A methionine at the end of a helix marked the site on this target, an NAD-binding protein from Bacteroidota. The starting binder was a helical miniprotein of 90 residues.

Target sequence: MKYLIIGLGNFGKTLAEELIDKGHEVIGVDNNEHIVDNIKDRISLAYILDATERSSLKALPLDEIDCAIVAIGQSMDSSLRTVAALKELSVKRIYARALDETHQSILGAMNIEKIFIPECYAARIFAEKFSSDIKRR

Starting binder: DSDEKTVSEVRIKKLILIYLVLISVIKDIKEKGGDEEQKKKAKQAAEALNKDYEDVAEEIEKNNPEGNEELLAELKKYKDEALELLKEIQ

Computed backbone of the complex, before any changes:
């Protein structure tokens, strides 16, 4: 499958690398040149652009992607504007990282198919691992 | 101080952008119909953002009320619009 990952911080970068290792194609986007330069050799294509601007997103091959993943981790307003722009450009499948419950609520009201808070997900995994070690099966 | 004014402007502008998204979402729910879960999520978001609005407004009133008058009035306009639109989809 071909993924577009917007936001290449720690979560987005790791997600991109894991999807590549699983045999998918990944287009990565971040507005920070240093971040893009650090990952560009590990993924299929990397772009430096401001994803909150619809005109910037038009430069991407959006009709070729199977899923857009908005992984912006530091700015709720940037995340929401990016999701809105992707919807205006008729991207069919949008997944989004949420920073908190308010962010999740707005995304939910936008009918975003999958919304996730990575920190909450990781904490659940750790809790299961700790409990499993104690229970011994 | 220009650094403090710039930080306050950034906070207000970010909230304005978030409210504009929320307003667009509520208008879509009204026009295209939304299920009860979408309406619940929009209401939850508006309640949380109202707390953020109150925090920002109170902080600016204490620290630099004249430097941000126009932006704060614009933010209040969008906050009030979102609340009115929510009444229309109840």
């Amino acid at each position: 499958m071909k993924y577009l990952i917007i936001g290449l911080g720690n979560f987005g970068k790791t997600l991109a690398e894991e999807l590549i290792d699983k045999g998918h194609e990944v287009i990565g986007v971040d507005n920070n040149e240093h971040i893009v330069d650090n990952i560009k050799d590990r993924i299929s294509l990397a772009y430096i652009l401001d994803a909150t601007e619809r005109s910037s997103l038009k430069a991407l091959p959006l009709d070729e992607i199977d899923c857009a993943i908005v992984a912006i981790g530091q700015s709720m307003d940037s995340s929401l504007r990016t999701v809105a722009a992707l919807k205006e450009l008729s991207v069919k499948r949008i997944y989004a990282r949420a920073l908190d419950e308010t962010h999740q609520s707005i995304l939910g009201a936008m009918n975003i198919e999958k919304i996730f808070i990575p920190e909450c997900y990781a904490a659940r995994i750790f809790a299961e691992k700790f409990s499993s070690d104690i229970k011994r099966r | 101080d220009s650094d403090e004014k710039t930080v306050s402007e950034v906070r207000i502008k970010k909230l304005i952008l978030i409210y504009l998204v929320l307003i667009s979402v509520i208008k879509d729910i009204k026009e295209k119909g939304g299920d009860e879960e979408q309406k619940k999520k929009a209401k939850q978001a508006a309640e949380a953002l109202n707390k953020d609005y109150e925090d920002v407004a109170e902080e600016i009133e204490k620290n630099n009320p004249e430097g941000n008058e126009e932006l704060l009035a614009e933010l209040k306009k969008y906050k009030d619009e979102a609340l009115e639109l929510l009444k229309e989809i109840q």

All structures and binding outcomes here were predictions from modelled interfaces, not measurements.

The binder's first helix lay against the target's Met76, Asp77, Leu80 and Arg81 and reached that methionine, Met110. Its second helix ran along the target from Thr102 to Asn111. Each candidate was compared with the parent, the best design up to that point. Mutations always refer to the binder.

## Candidate 1

Lys14Arg + Gln38His altered both helices. Lys14 had rested on the target's Asp77, while Gln38 had hydrogen-bonded to the target's Ala109 backbone and Asn111. With this pair, the binder was predicted to bind less avidly. Arg14 formed a salt bridge with Asp77, but His38 held only Asn111, and losing the backbone bond may have outweighed the new charge pair.

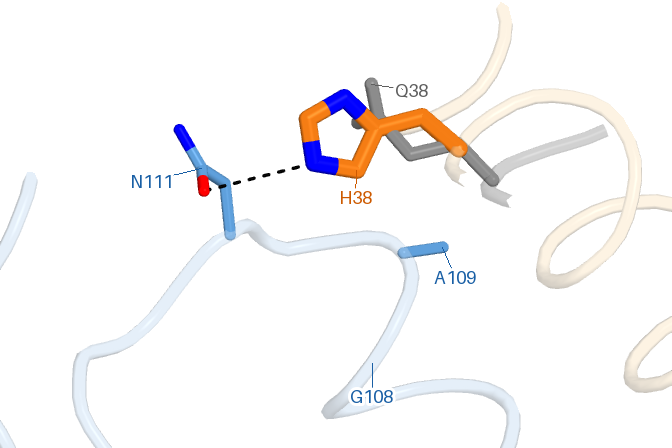
Gln38His near the target's Gly108, Ala109 and Asn111, with the old side chain gray, the new one orange and target residues blue. Dashes in these pictures mark polar contacts in a single prediction; a bond that most other predictions lack is treated as absent in the text.

## Candidate 2

In Lys14Gln + Lys41Arg + Ala42Gly, the old residues had touched the target at Asp77 (Lys14), at Ser105, Gly108 and Ala109 (Lys41), and faintly at Ala109 (Ala42). After these mutations, the model showed a loss in affinity. Arg41 hydrogen-bonded to the target's Gly108 backbone and Asn111, but Gln38 lost its bond to Ala109, perhaps displaced by its larger neighbour.

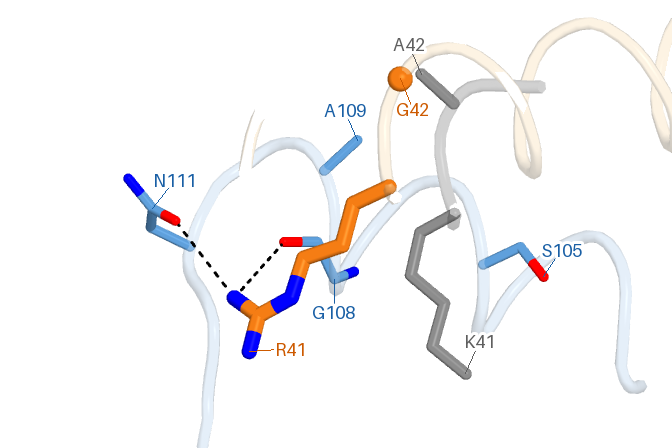
Lys41Arg + Ala42Gly beside the target's Ser105, Gly108, Ala109 and Asn111.

## Candidate 3

Lys14Asp + Gln44Lys + Asp52Lys changed charges along the interface. On the target, Lys14 had met Asp77 and Gln44 had hydrogen-bonded to Ser105, while Asp52 had no steady partner. The variant was expected to associate less readily than the parent. Lys52 gained a salt bridge with the target's Asp100, but Lys44 only grazed Ser105, and Asp14 sat near Asp77, where like charges probably repelled.

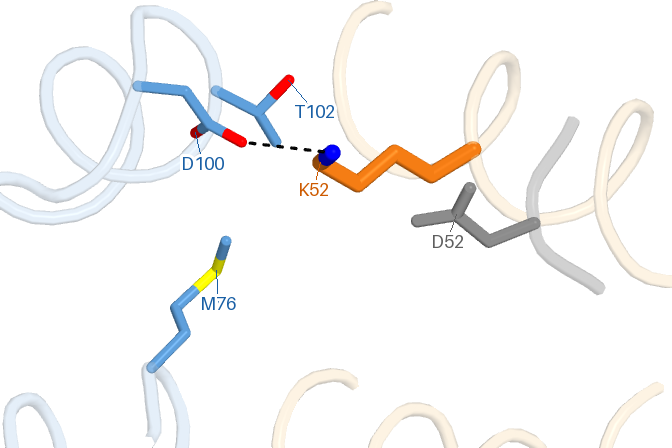
Asp52Lys with the target's Met76, Asp100 and Thr102.

## Candidate 4

Val21Leu + Ala45Trp enlarged Val21, which had nestled against the target's Leu80 and Met110, and Ala45, which had touched its Ile106. The binder was predicted to bind far less avidly. No reliable bound structure emerged. Tryptophan in a space fitted to alanine could have forced the helices apart, though leucine may have contributed.

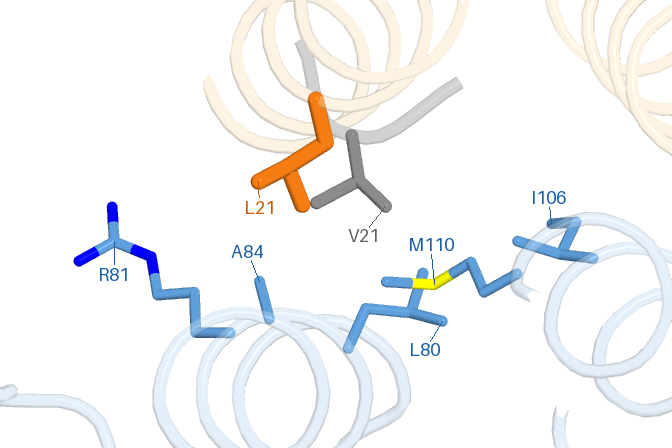
Val21Leu among the target's Leu80, Arg81, Ala84, Ile106 and Met110.

## Candidate 5

Lys14Arg + Leu17Phe + Ala42Thr replaced residues that had contacted the target's Asp77, Arg81 and, faintly, Ala109, respectively. Computed affinity fell. Phe17 spread across the target's Asp77, Leu80 and Arg81, while the binder's Ile18 lost Asp77, Val21 lost Leu80, and Arg14 merely brushed Met76. The ring seemingly gained its contacts at its neighbours' expense.

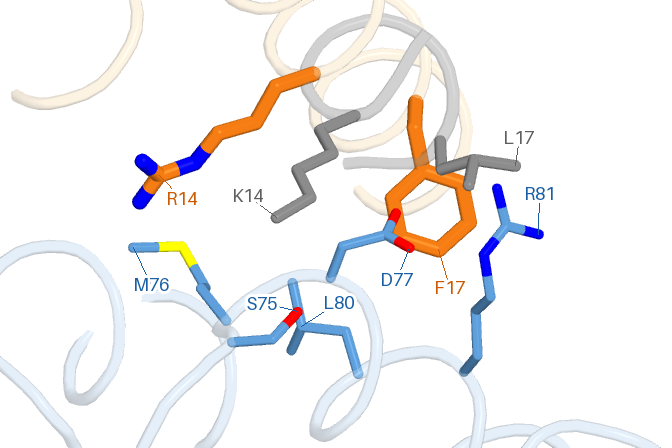
Leu17Phe + Lys14Arg near the target's Met76, Asp77, Leu80 and Arg81.

## Candidate 6

Gln44Lys + Ala48Leu changed adjacent turns of the second helix, where Gln44 had bonded to the target's Ser105 and Ala48 had touched its Thr102. This variant was predicted to associate more readily and became the parent. Lys44 formed a salt bridge with the target's Glu101, and Leu48 covered Glu101 and Thr102. Complementary charge and extra buried surface plausibly both helped, but their shares could not be separated.

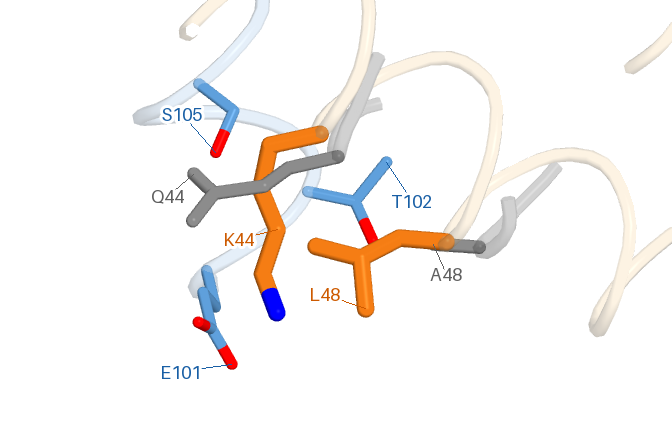
Ala48Leu + Gln44Lys facing the target's Glu101, Thr102 and Ser105.

## Candidate 7

Lys14Arg + Leu48Ile made conservative swaps at Lys14, on the target's Asp77, and Leu48, on its Glu101 and Thr102. The binder was modelled as binding far less avidly. Ile48 kept the same partners, but Arg14 hardly reached Asp77, and the binder's Leu17, Gln38 and Leu49 all lost interactions. Isoleucine branches closer to the backbone than leucine, which may have shifted the fit.

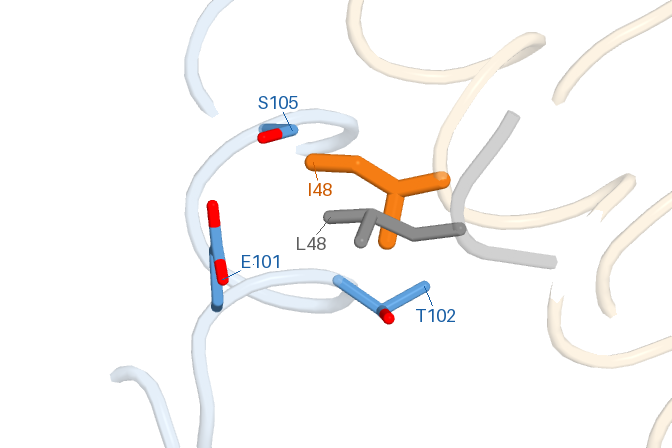
Leu48Ile against the target's Glu101, Thr102 and Ser105.

## Candidate 8

Ile18Ala + Val25Tyr trimmed Ile18, which had spanned the target's Met76, Asp77 and Leu80, and enlarged Val25, which had lain on its Ala109 and Met110. Predicted affinity dropped sharply, and the model could not place the binder confidently. Stripping nonpolar contact at one end and crowding the other were both plausible causes.

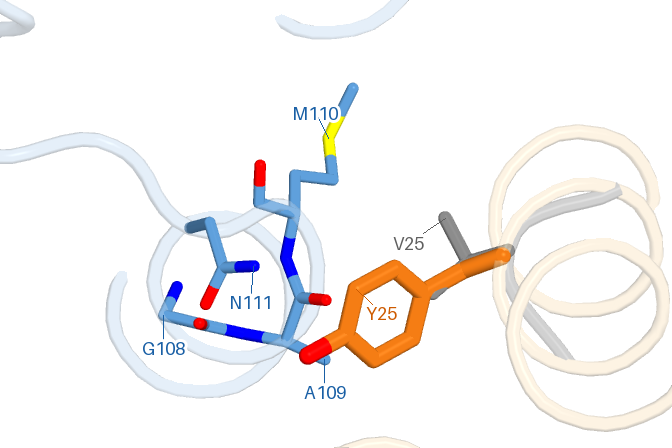
Val25Tyr, laid onto the parent's pose, near the target's Ala109, Met110 and Asn111.

## Candidate 9

Val21Tyr + Ala45Gln + Leu48Lys replaced residues touching the target at Leu80 (Val21), Ser105 and Ile106 (Ala45), and Glu101 and Thr102 (Leu48). The variant was expected to associate far less readily. No dependable pose was found, possibly because larger, more polar groups fitted poorly into the close-packed centre.

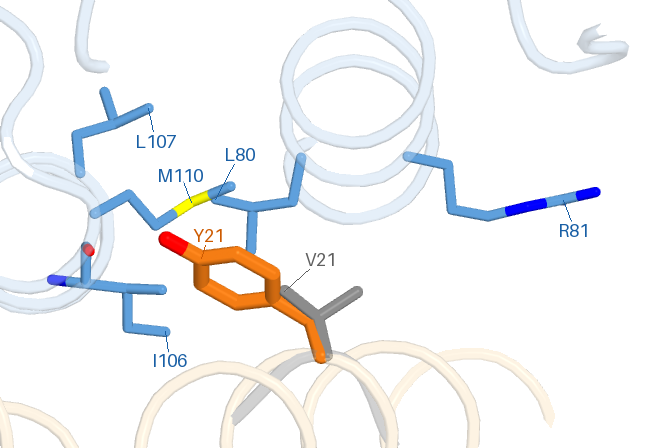
Val21Tyr, laid onto the parent's pose, among the target's Leu80, Arg81, Ile106 and Met110.

## Candidate 10

Lys14Asp + Leu17Gly changed the residues resting on the target's Asp77 and Arg81, respectively. With both, the binder was predicted to bind less avidly. Asp14 had no steady partner, Gly17 only skimmed Asp77, and the binder's Ile18 slipped off Leu80. An acid facing the acidic Asp77 was a likely liability, although glycine's part was not isolated.

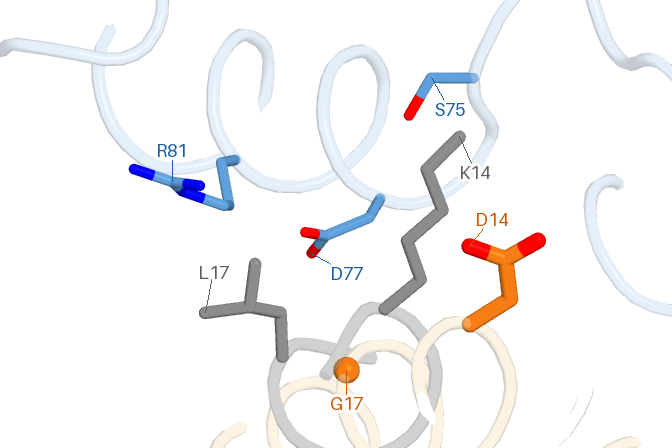
Leu17Gly + Lys14Asp near the target's Ser75, Asp77 and Arg81.

## Candidate 11

Lys41Asn + Asp52Lys altered Lys41, which had lain over the target's Gly108 and Ala109, and Asp52, which had grazed its Thr102. The model showed a gain in affinity, making this the parent. Asn41 retained its partners, while Lys52 leaned on Thr102 and formed a salt bridge with the target's Asp100. That charge reversal probably helped. The same bridge had appeared in candidate 3, where accompanying mutations may have masked it.

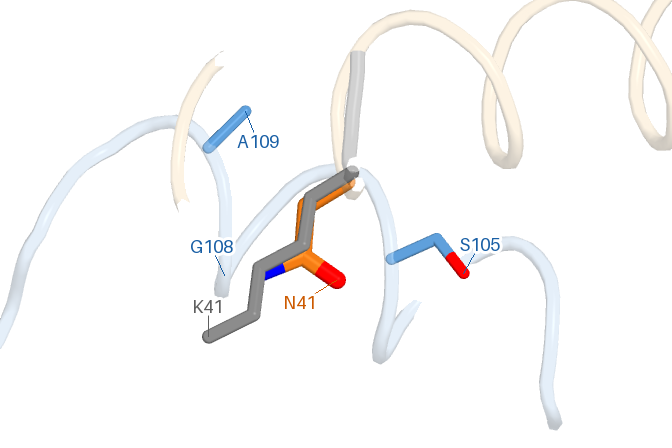
Lys41Asn beside the target's Ser105, Gly108 and Ala109.

## Candidate 12

Lys14Asp + Glu54Gln changed Lys14, still on the target's Asp77, and Glu54, which had no lasting target contact. The variant was predicted to associate less readily. Neither new residue engaged the target, and the binder's Leu17 lost Arg81 while Ile18 lost Asp77 and Leu80. Repulsion at position 14 most likely loosened this part of the first helix.

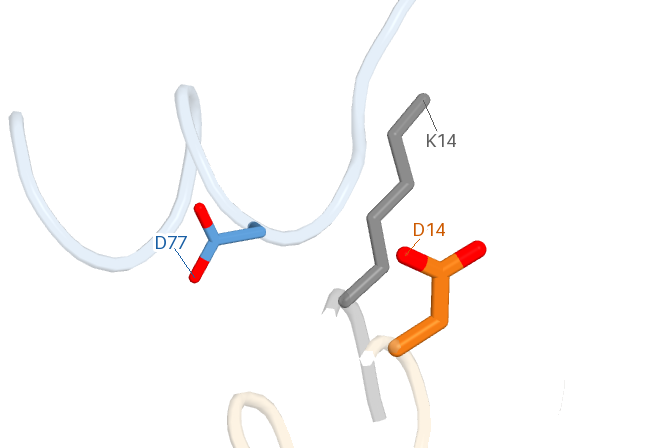
Lys14Asp opposite the target's Asp77.

## Candidate 13

Val7Ala + Glu58Asp + Lys76Leu changed one residue in each binder helix, none in steady contact with the target. The binder was expected to bind about as well as before, and the parent was kept. The replacements also stayed clear of the target, which presumably explained the indifference.

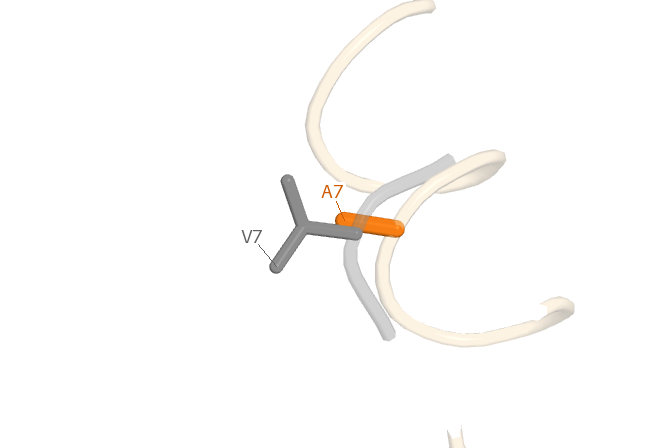
Val7Ala, with no target residue close enough to draw.

## Candidate 14

Leu17Val + Leu49Asn replaced leucines that had touched the target's Arg81 and Thr102, respectively. Computed affinity fell steeply. Val17 reached Asp77 and Arg81, but the binder's Ile18 lost Asp77, and Asn49 only brushed the target's Thr102 and Ile106. A shorter, polar residue at 49 may have weakened packing there.

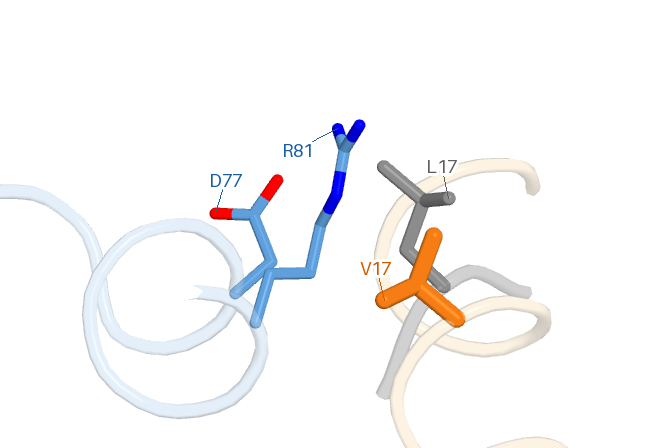
Leu17Val beside the target's Asp77 and Arg81.

## Candidate 15

Val25Phe + Leu48Tyr put rings where Val25 had met the target's Ala109 and Met110, and Leu48 its Glu101 and Thr102. The variant was predicted to associate far less readily, with no trustworthy bound arrangement. As in candidate 8, an aromatic residue at 25 may have been too bulky, though Tyr48 could also have interfered.

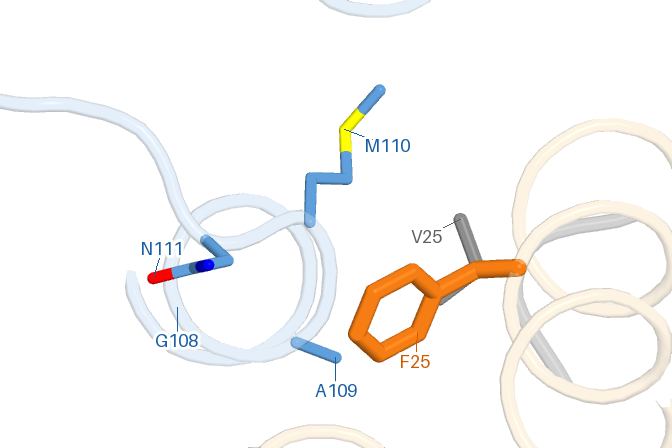
Val25Phe, laid onto the parent's pose, near the target's Ala109, Met110 and Asn111.

## Candidate 16

Lys14Arg + Leu17Met + Ala45Phe altered the residues on the target's Asp77 (Lys14), Arg81 (Leu17), and Ser105 and Ile106 (Ala45). The binder was modelled as binding far less avidly, and its placement was uncertain. Every enlargement of Ala45 had now coincided with loss of the pose, suggesting little room there.

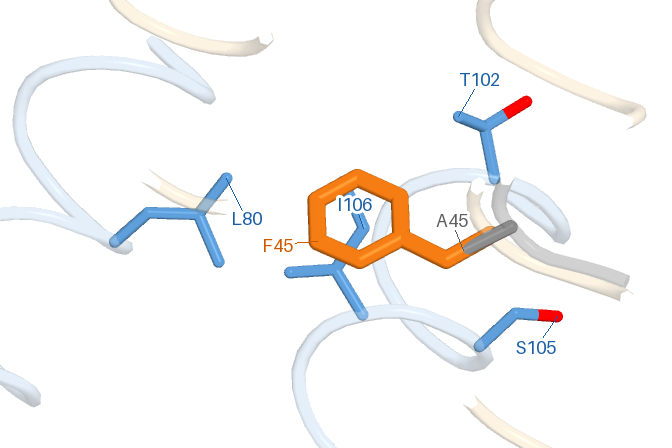
Ala45Phe, laid onto the parent's pose, among the target's Leu80, Thr102, Ser105 and Ile106.

## Candidate 17

Leu17Gly + Ala45Gly + Glu54Gln removed the side chains of Leu17, on the target's Arg81, and Ala45, on its Ser105 and Ile106, and neutralized the non-contacting Glu54. Predicted affinity rose, and this became the parent. Gly17 and Gln54 had no steady partners and Gly45 touched only lightly, but the binder's Val21 gained Arg81 and Asn41 hydrogen-bonded to the target's Gly108 backbone. The helices may have settled closer. Leu17Gly and Glu54Gln had each lost alongside Lys14Asp, so neither ensured a gain, and Ala45Gly was never tested alone.

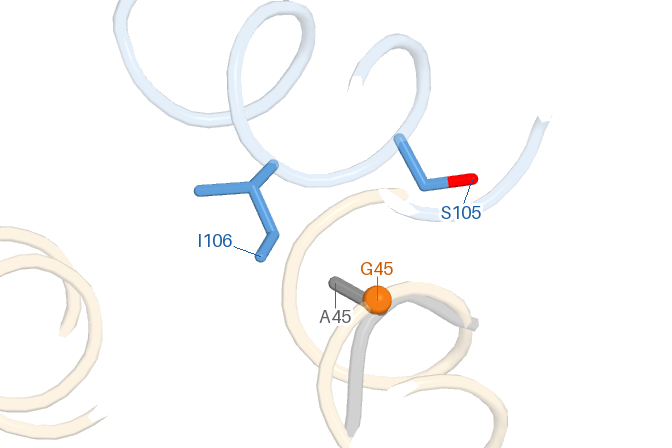
Ala45Gly against the target's Ser105 and Ile106.

## Candidate 18

Gln38His + Leu48His replaced Gln38, which had bonded to the target's Ala109 backbone and touched its Asn111, and Leu48, on its Glu101 and Thr102. The variant was expected to associate far less readily. Both histidines kept those neighbours, but the backbone bond vanished, as in candidate 1. Histidine's rigid ring probably could not reproduce glutamine's reach, and may also have packed worse than leucine.

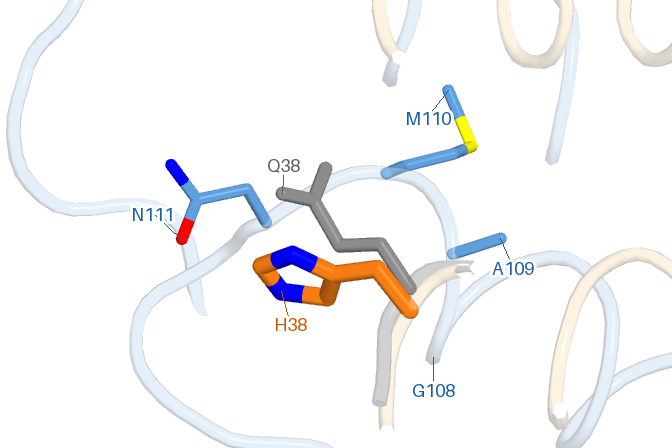
Gln38His near the target's Gly108, Ala109, Met110 and Asn111.

## What the predictions favored

The best design was candidate 17, with a confidently modelled interface and far stronger predicted binding than the start. It carried Leu17Gly + Lys41Asn + Gln44Lys + Ala45Gly + Ala48Leu + Asp52Lys + Glu54Gln.

Final binder: DSDEKTVSEVRIKKLIGIYLVLISVIKDIKEKGGDEEQKKNAKKGAELLNKKYQDVAEEIEKNNPEGNEELLAELKKYKDEALELLKEIQ

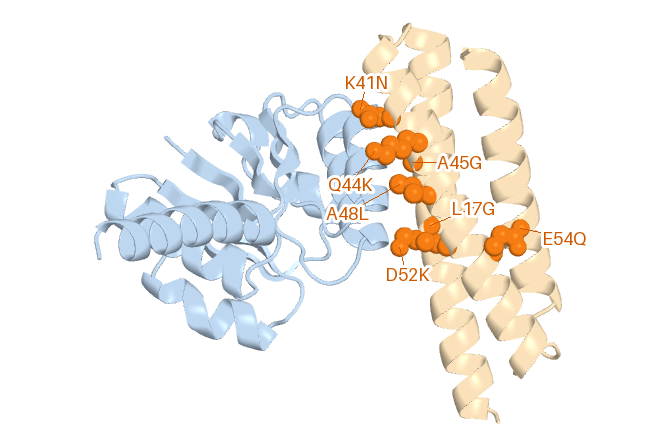
The final complex, with the target pale blue, the binder pale orange and side chains that differ from the start as orange spheres.

The predictions favored a compact aliphatic centre, with the binder's Ile18, Val21 and Val25 covering the target's Met76, Leu80, Ala109 and Met110, and leucines at 48 and 49 against its Thr102. At the edges they favored lysines at 14, 44 and 52, facing the target's Asp77, Glu101 and Asp100. The amides of the binder's Gln38 and Asn41 suited the target's backbone at Ala109 and Gly108. Position 45 did best when tiny, and position 17 could do without a side chain.

Because mutations came in groups, the warnings were inferences too. The predictions argued against an acid at 14, added bulk at 21, 25 or 45, histidine at 38, a polar residue at 49, and replacing Leu48, even with isoleucine.